# A nanobody against a Marinococcus cyclase

The target was a cyclase from Marinococcus: MFKGVFEAQTVVPASREEVWNYFGDPVQLEEMTEFPEVEVESSGKTEAGAEIRLYLYFGIWKTVWDSVITYVDAPNAFQDEGKKLPFPFISWKHTHTFQELGPLTGVHDYIEFESVVPAWMVKCFLNGMFKNRKAFVVKQFSTENKRSSAF

The starting nanobody, numbered sequentially along its chain: QVQLVESGGGLVQAGGSLRLSCAASERTFSFDAMGWFRQAPGKEREFVAAIFWPAGATDYADSVKGRFTISRDNNKNTISLQMNSLKPEDTAVYYCAAVSPERRGGIPEFIIHWGQGTQVTVSS

Co-folded model of the target and the binder:
Amino acid sequence: MFKGVFEAQTVVPASREEVWNYFGDPVQLEEMTEFPEVEVESSGKTEAGAEIRLYLYFGIWKTVWDSVITYVDAPNAFQDEGKKLPFPFISWKHTHTFQELGPLTGVHDYIEFESVVPAWMVKCFLNGMFKNRKAFVVKQFSTENKRSSAF
Amino acid sequence: QVQLVESGGGLVQAGGSLRLSCAASERTFSFDAMGWFRQAPGKEREFVAAIFWPAGATDYADSVKGRFTISRDNNKNTISLQMNSLKPEDTAVYYCAAVSPERRGGIPEFIIHWGQGTQVTVSS
Repeated sequence: MFKGVFEAQTVVPASREEVWNYFGDPVQLEEMTEFPEVEVESSGKTEAGAEIRLYLYFGIWKTVWDSVITYVDAPNAFQDEGKKLPFPFISWKHTHTFQELGPLTGVHDYIEFESVVPAWMVKCFLNGMFKNRKAFVVKQFSTENKRSSAF
Repeated sequence: QVQLVESGGGLVQAGGSLRLSCAASERTFSFDAMGWFRQAPGKEREFVAAIFWPAGATDYADSVKGRFTISRDNNKNTISLQMNSLKPEDTAVYYCAAVSPERRGGIPEFIIHWGQGTQVTVSS
């Protein structure tokens, strides 16, 4: 069993309220994740106790990732934990933090995990995934920021 | 300590061009974003343009889209703002800003670093 921590930081051109509303909607994971392909099944808004099911597609392979929202402090932070996790994960705890930076928002992702494979292998995969996610999110908010932050 | 040094401000006639530059004093500092804000007399400081690391995505205020271009030197934490087709309403103090991730007491946070500002005056 291998323990690890992964962190990512993203600055986006949008208000904290806009960013919170975006990340608080689990369906948005479908767009921000290129690989694996993600399909979201959610019963509502991000609230403590809310459950989220993700279907992950690795080409012809399909697996399930179930999470529960364990903590919400709107619009500052929320945390999700793995309830049913696919190989190689044993545990997953993801803390999302949002910092107001004038017209911009700083997003911090803090992931604690346990894995049956070495932590550096998991971190390499997460690093690639979050690099793509970062580029997508910044681009997404560039257009929306103009319309939303015309104040 | 990180200091941002602006240059390139001045007086220009309407329709003219100016190029602003901003360099960080510490070349080893890593920024997630750098950009420009401006403050006209009697107005609040407003966003002008930003560029984001590492991919170089850009974002512009609607009032400057198509006229201003932000660019970066990836090796030196330096950005430039090319301002074309300048209008009297572009008259303002232009501030360079940079955003860095920090840890303070083990707690992650983002810090905005501000330059001192450079005056741009566009005469009609």

All structures here were modeled rather than measured, so every effect on binding is a prediction.

## The CDR loops and the target's strands

Round 1 combined the binder mutations Phe52Gln, Pro54Ser and Phe110Leu. The complex was likely looser than with the starting design, which remained the template. Phe52 had rested against target Val11, Pro13 and Val138, and Pro54 against target Lys134. Phe110 had lain among target Gln9, Val11, Gln99, Leu101, Gly106 and Val107, with a backbone hydrogen bond to Gln99. The mutant could not be placed reliably, and no single mutation could be blamed.

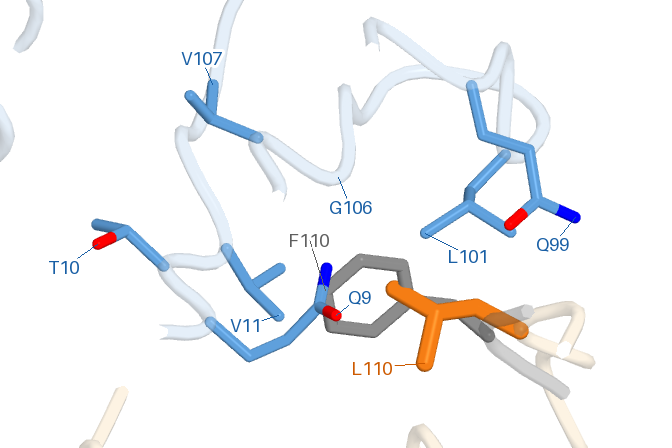
Phe110Leu near target Val11, Gln99 and Leu101, with the old side chain gray, the new one orange and target residues blue. In every panel, a dashed line is a polar contact in that particular model; the description keeps to bonds found in a majority of the models.

With Pro108Phe in round 2, the predicted association improved greatly, and this design became the template. The CDR3 proline had touched only target His108, whereas phenylalanine also reached target Gln9. The broad ring probably covered more of the strand surface.

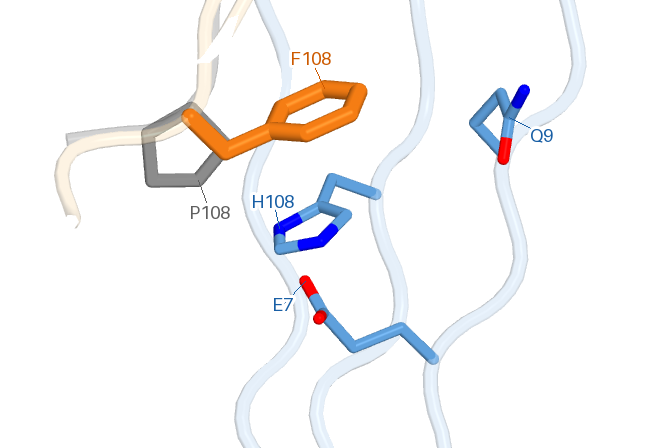
Pro108Phe with target Glu7, Gln9 and His108.

With Asp32Glu, Val99Leu and Phe110Leu in round 3, the predicted affinity fell sharply, and all were discarded. Binder Asp32 had hydrogen-bonded to target Gln9, and both it and binder Val99 had touched target Val11. These neighbors changed along with the Phe110 ring, and no dependable pose remained to separate their effects.

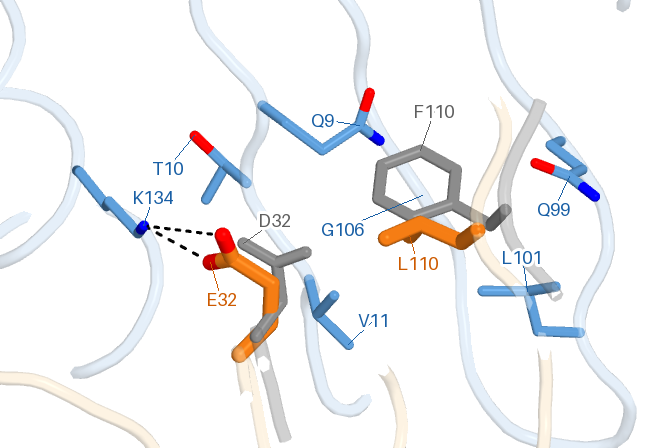
Phe110Leu and Asp32Glu with target Gln9, Val11, Gln99 and Lys134.

In round 4, Phe52Met likely made the binder neither tighter nor looser, and the template stood. Methionine in CDR2 kept target Val11, Pro13 and Val138 but lost the ring's contacts with target Val12 and Leu104. A flexible hydrophobic chain apparently sufficed in this setting.

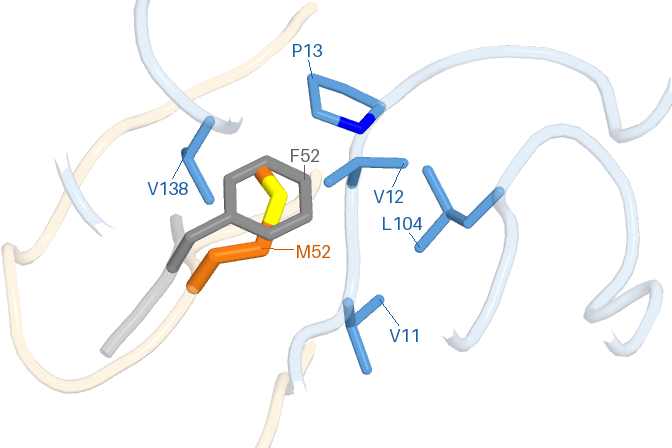
Phe52Met with target Val11, Val12, Pro13, Leu104 and Val138.

## CDR1, CDR2 and the helical edge

Round 5 introduced Phe29Asp in CDR1. The complex was likely tighter than with the template, and the mutation was carried forward. Neither side chain made lasting contact with the target, so the contacts did not explain the gain.

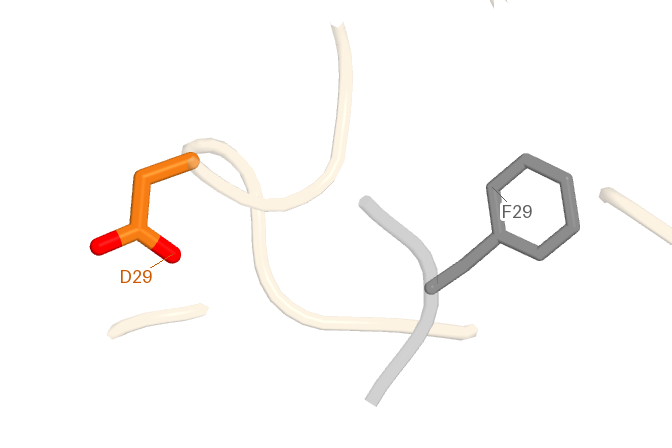
Phe29Asp, with the old binder laid onto the new pose and no target residue close enough to draw.

When Phe52Met was tried on this template in round 6, the predicted association deteriorated, and Phe52 stayed. Methionine now held only target Val11 and Pro13, giving up Val138 as well as Val12 and Leu104. Binder Asp32 also lost its salt bridge to target Lys134. These further losses may explain the difference from round 4.

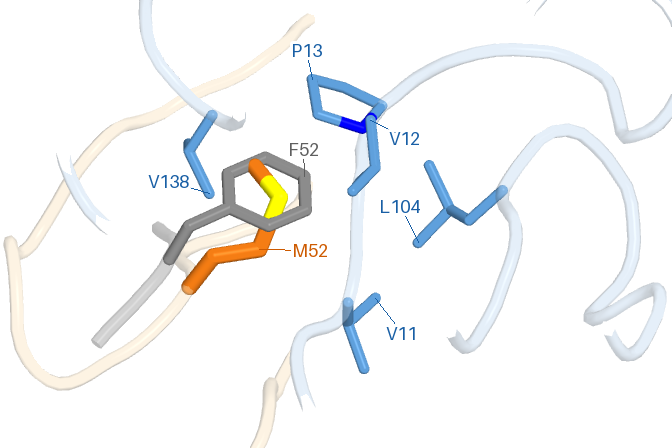
Phe52Met with target Val11, Val12, Pro13, Leu104 and Val138.

With Pro54Thr in round 7, the predicted affinity fell, and proline was retained. Threonine kept the contact with target Lys134 and added Ala135 on the same helix, while binder Lys65 reached target Thr143. Binder Phe52, however, lost target Val12. Removing the rigid proline may have shifted the loop in a way that suited the neighboring ring less well.

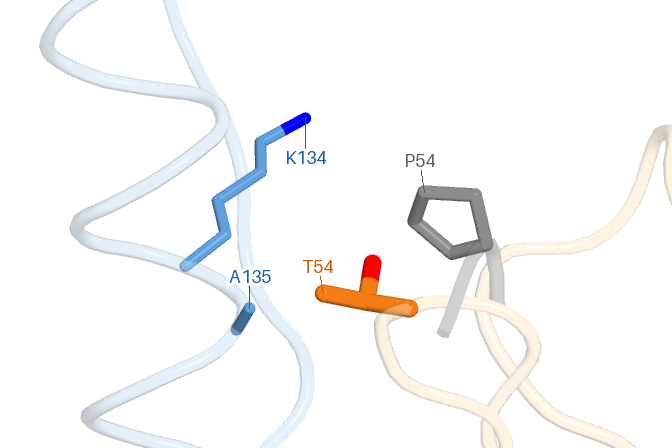
Pro54Thr with target Lys134 and Ala135.

In round 8, Asp32Tyr likely made the binder looser and was dropped. Tyrosine preserved the hydrogen bond to target Gln9 and the contact with Val11, but a neutral side chain could not keep the salt bridge to target Lys134. Binder Pro54 also left that lysine, and a new contact between binder Asp59 and target Ser142 apparently did not compensate.

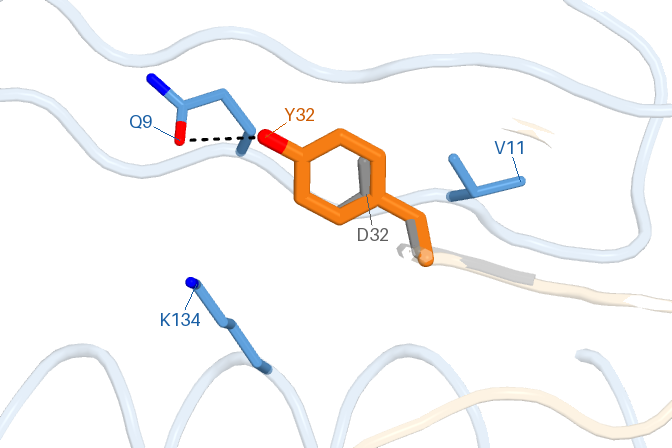
Asp32Tyr with target Gln9, Val11 and Lys134.

## CDR3 on the strand surface

Round 9 tested Phe108Leu. The complex was likely looser than with the template, which was kept. Leucine still touched target His108 but no longer reached target Gln9, suggesting that hydrophobicity without the ring's reach was not enough.

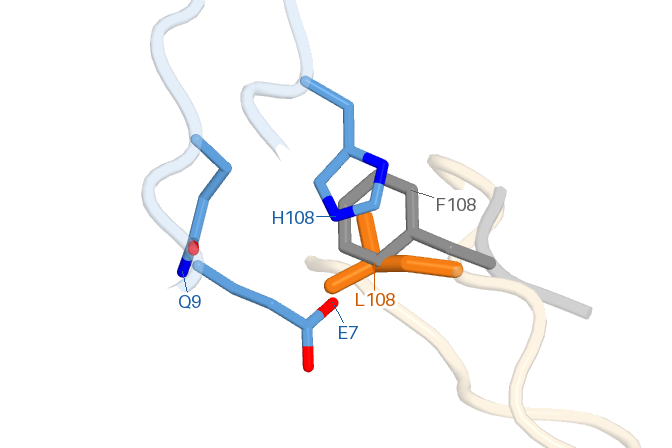
Phe108Leu with target Glu7, Gln9 and His108.

With Phe108Arg in round 10, the predicted association deteriorated greatly, and the mutation was discarded. Arginine only grazed target Glu7, Gln9 and His108, and binder Phe52 lost target Val12. Despite the nearby glutamate, a flexible charged chain seemed a poor substitute for a flat ring.

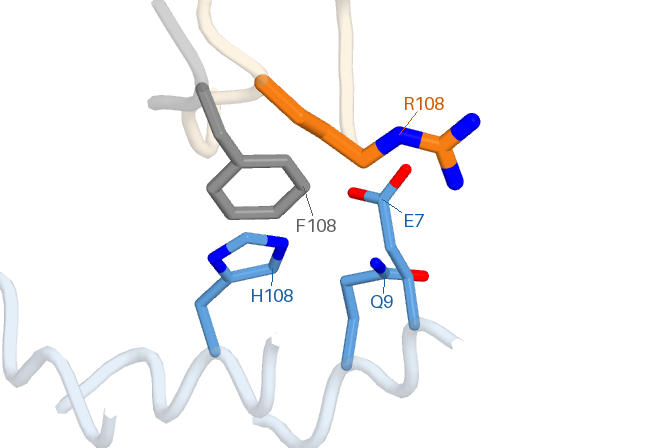
Phe108Arg with target Glu7, Gln9 and His108.

With Phe110Ile in round 11, the predicted affinity fell steeply, and Phe110 stayed. The ring had spanned the strands from target Gln9 and Val11 across to Gln99 and Leu101, but the isoleucine mutant had no reliable pose. A shorter side chain, branched close to the backbone, probably fitted this site badly.

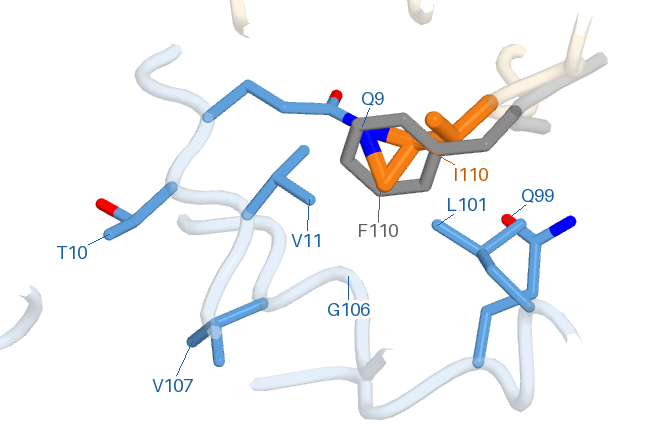
Phe110Ile with target Gln9, Val11, Gln99, Leu101 and Gly106.

In round 12, Phe110Leu alone likely made the binder looser and was not kept. Leucine retained the backbone hydrogen bond to target Gln99 and the contacts with Leu101 and Gly106, but no longer lay against Gln9, Val11, Gln99 or Val107. It appeared to fill only part of the ring's site.

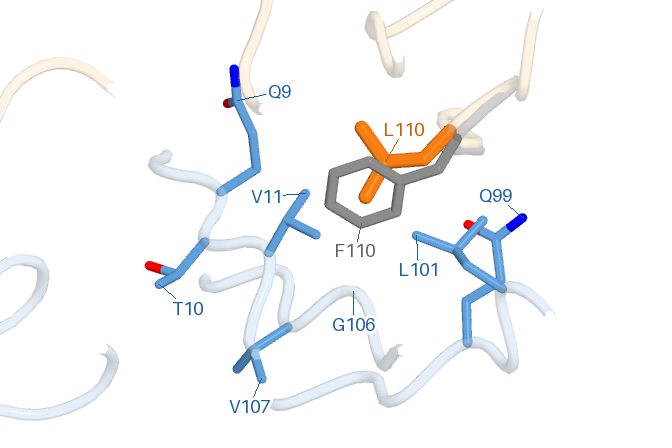
Phe110Leu with target Gln9, Val11, Gln99, Leu101, Gly106 and Val107.

Round 13 tested Phe108Ala. The complex was likely much looser than with the template, which again stood. Like leucine, alanine touched target His108 and missed Gln9. Its larger penalty plausibly reflected how little surface a methyl group can bury.

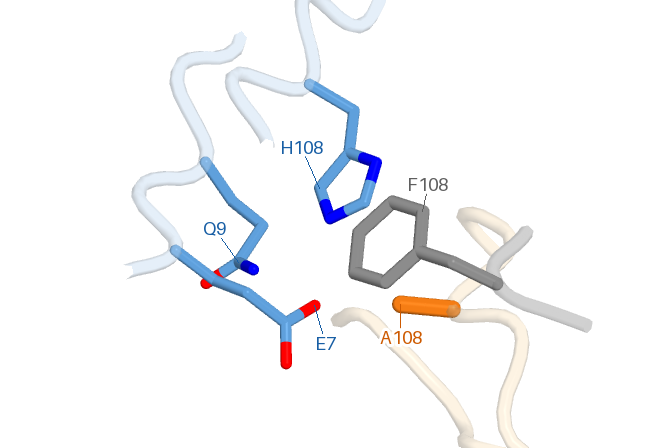
Phe108Ala with target Glu7, Gln9 and His108.

## Around Val11 and the adjoining helix

With Phe52Met, Pro54Thr and Arg104Ile together in round 14, the predicted association improved, and all three entered the template. Met52 touched only target Val11 and Pro13. Thr54 kept target Lys134, added Ala135 and Val138, and hydrogen-bonded to target Thr10. Binder position 104 made no persistent contact before or after. Elsewhere, binder Pro101 gained target Gln9, while binder Asp32 lost its salt bridge and binder Val99 lost target Val11.

Both CDR2 mutations had been unfavorable alone on the same template. They may have complemented each other, with threonine taking over Val138 from the ring. Arg104Ile was never tested alone, however, so the gain belonged to the set.

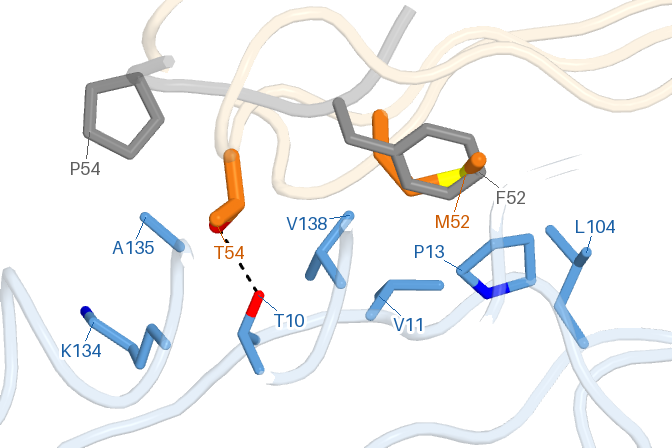
Phe52Met and Pro54Thr with target Thr10, Val11, Pro13, Lys134, Ala135 and Val138.

With Ala33Met in round 15, the predicted affinity fell, and alanine was retained. Methionine in CDR1 kept target Val11 and added target Leu104, while binder Ala55 gained target Ala135. The added contacts did not explain the loss, though the longer chain may have crowded the site.

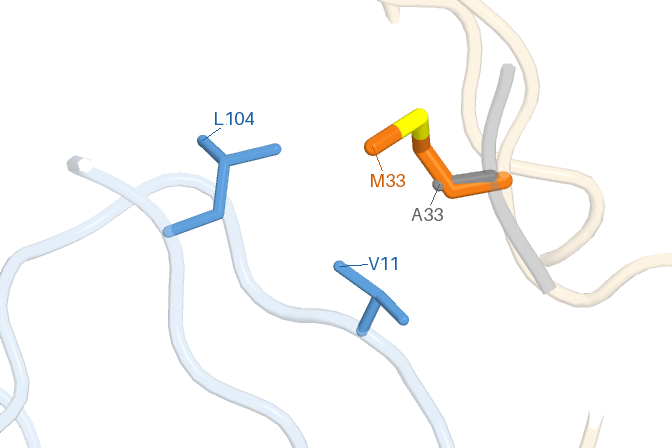
Ala33Met with target Val11 and Leu104.

In round 16, Phe110Glu likely made the binder far looser and was discarded. No trustworthy pose emerged. Placing a carboxylate where the ring had met target Val11, Leu101 and Val107 would probably bury a charge in largely nonpolar surroundings.

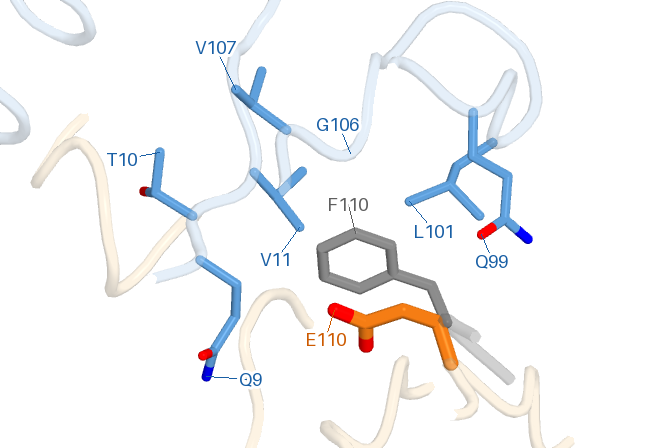
Phe110Glu, laid onto the template's pose, with target Val11, Gln99, Leu101 and Val107.

Round 17 tested Phe110Ala. The complex was likely much looser than with the template, which stayed unchanged. This mutant also could not be positioned with confidence, presumably because a methyl group left the space between target Val11 and Leu101 mostly empty.

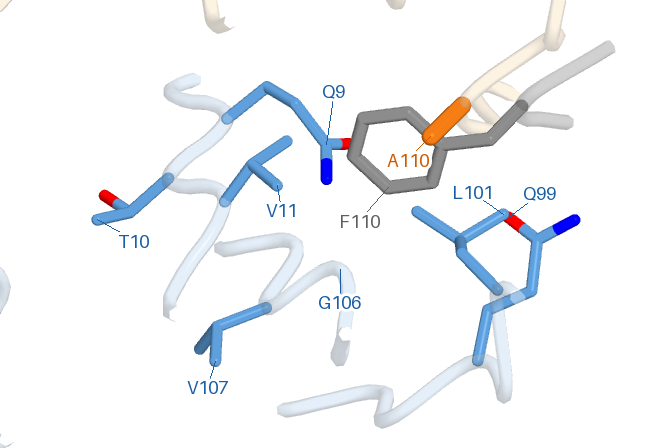
Phe110Ala with target Val11, Gln99, Leu101 and Gly106.

## What the target wants

The best design came from round 14 and carried Phe29Asp, Phe52Met, Pro54Thr, Arg104Ile and Pro108Phe: QVQLVESGGGLVQAGGSLRLSCAASERTDSFDAMGWFRQAPGKEREFVAAIMWTAGATDYADSVKGRFTISRDNNKNTISLQMNSLKPEDTAVYYCAAVSPERIGGIFEFIIHWGQGTQVTVSS

Its modeled interface was confident, and it was predicted to bind far better than the starting design.

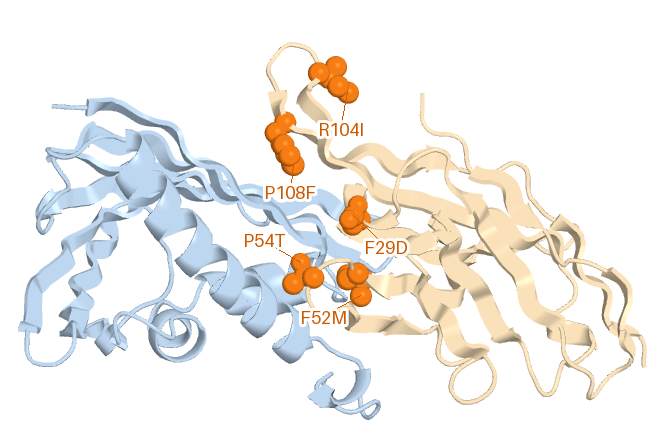
The final complex, with the target pale blue, the binder pale orange and side chains that differ from the start as orange spheres.

The predictions favored two aromatic rings in the binder's CDR3: Phe110 in the site around target Val11, Gln99 and Leu101, and Phe108 across target Gln9 and His108. Binder Arg103 paired with target Glu7, and the framework's Phe37 and Phe47 met target Pro103, though none of these was varied.

In CDR1, the predictions favored a small Ala33 against target Val11, Asp32 hydrogen-bonded to target Gln9, and Asp29 without a direct contact. CDR2 needed a hydrophobic residue at 52 over target Val11 and Pro13. Met52 and Thr54, the latter linking target Thr10 to the helix, were favored only together and alongside Ile104.

The changes to avoid, according to the predictions, were bulk at binder positions 32 and 33 and, above all, smaller or charged replacements for the rings at 108 and 110.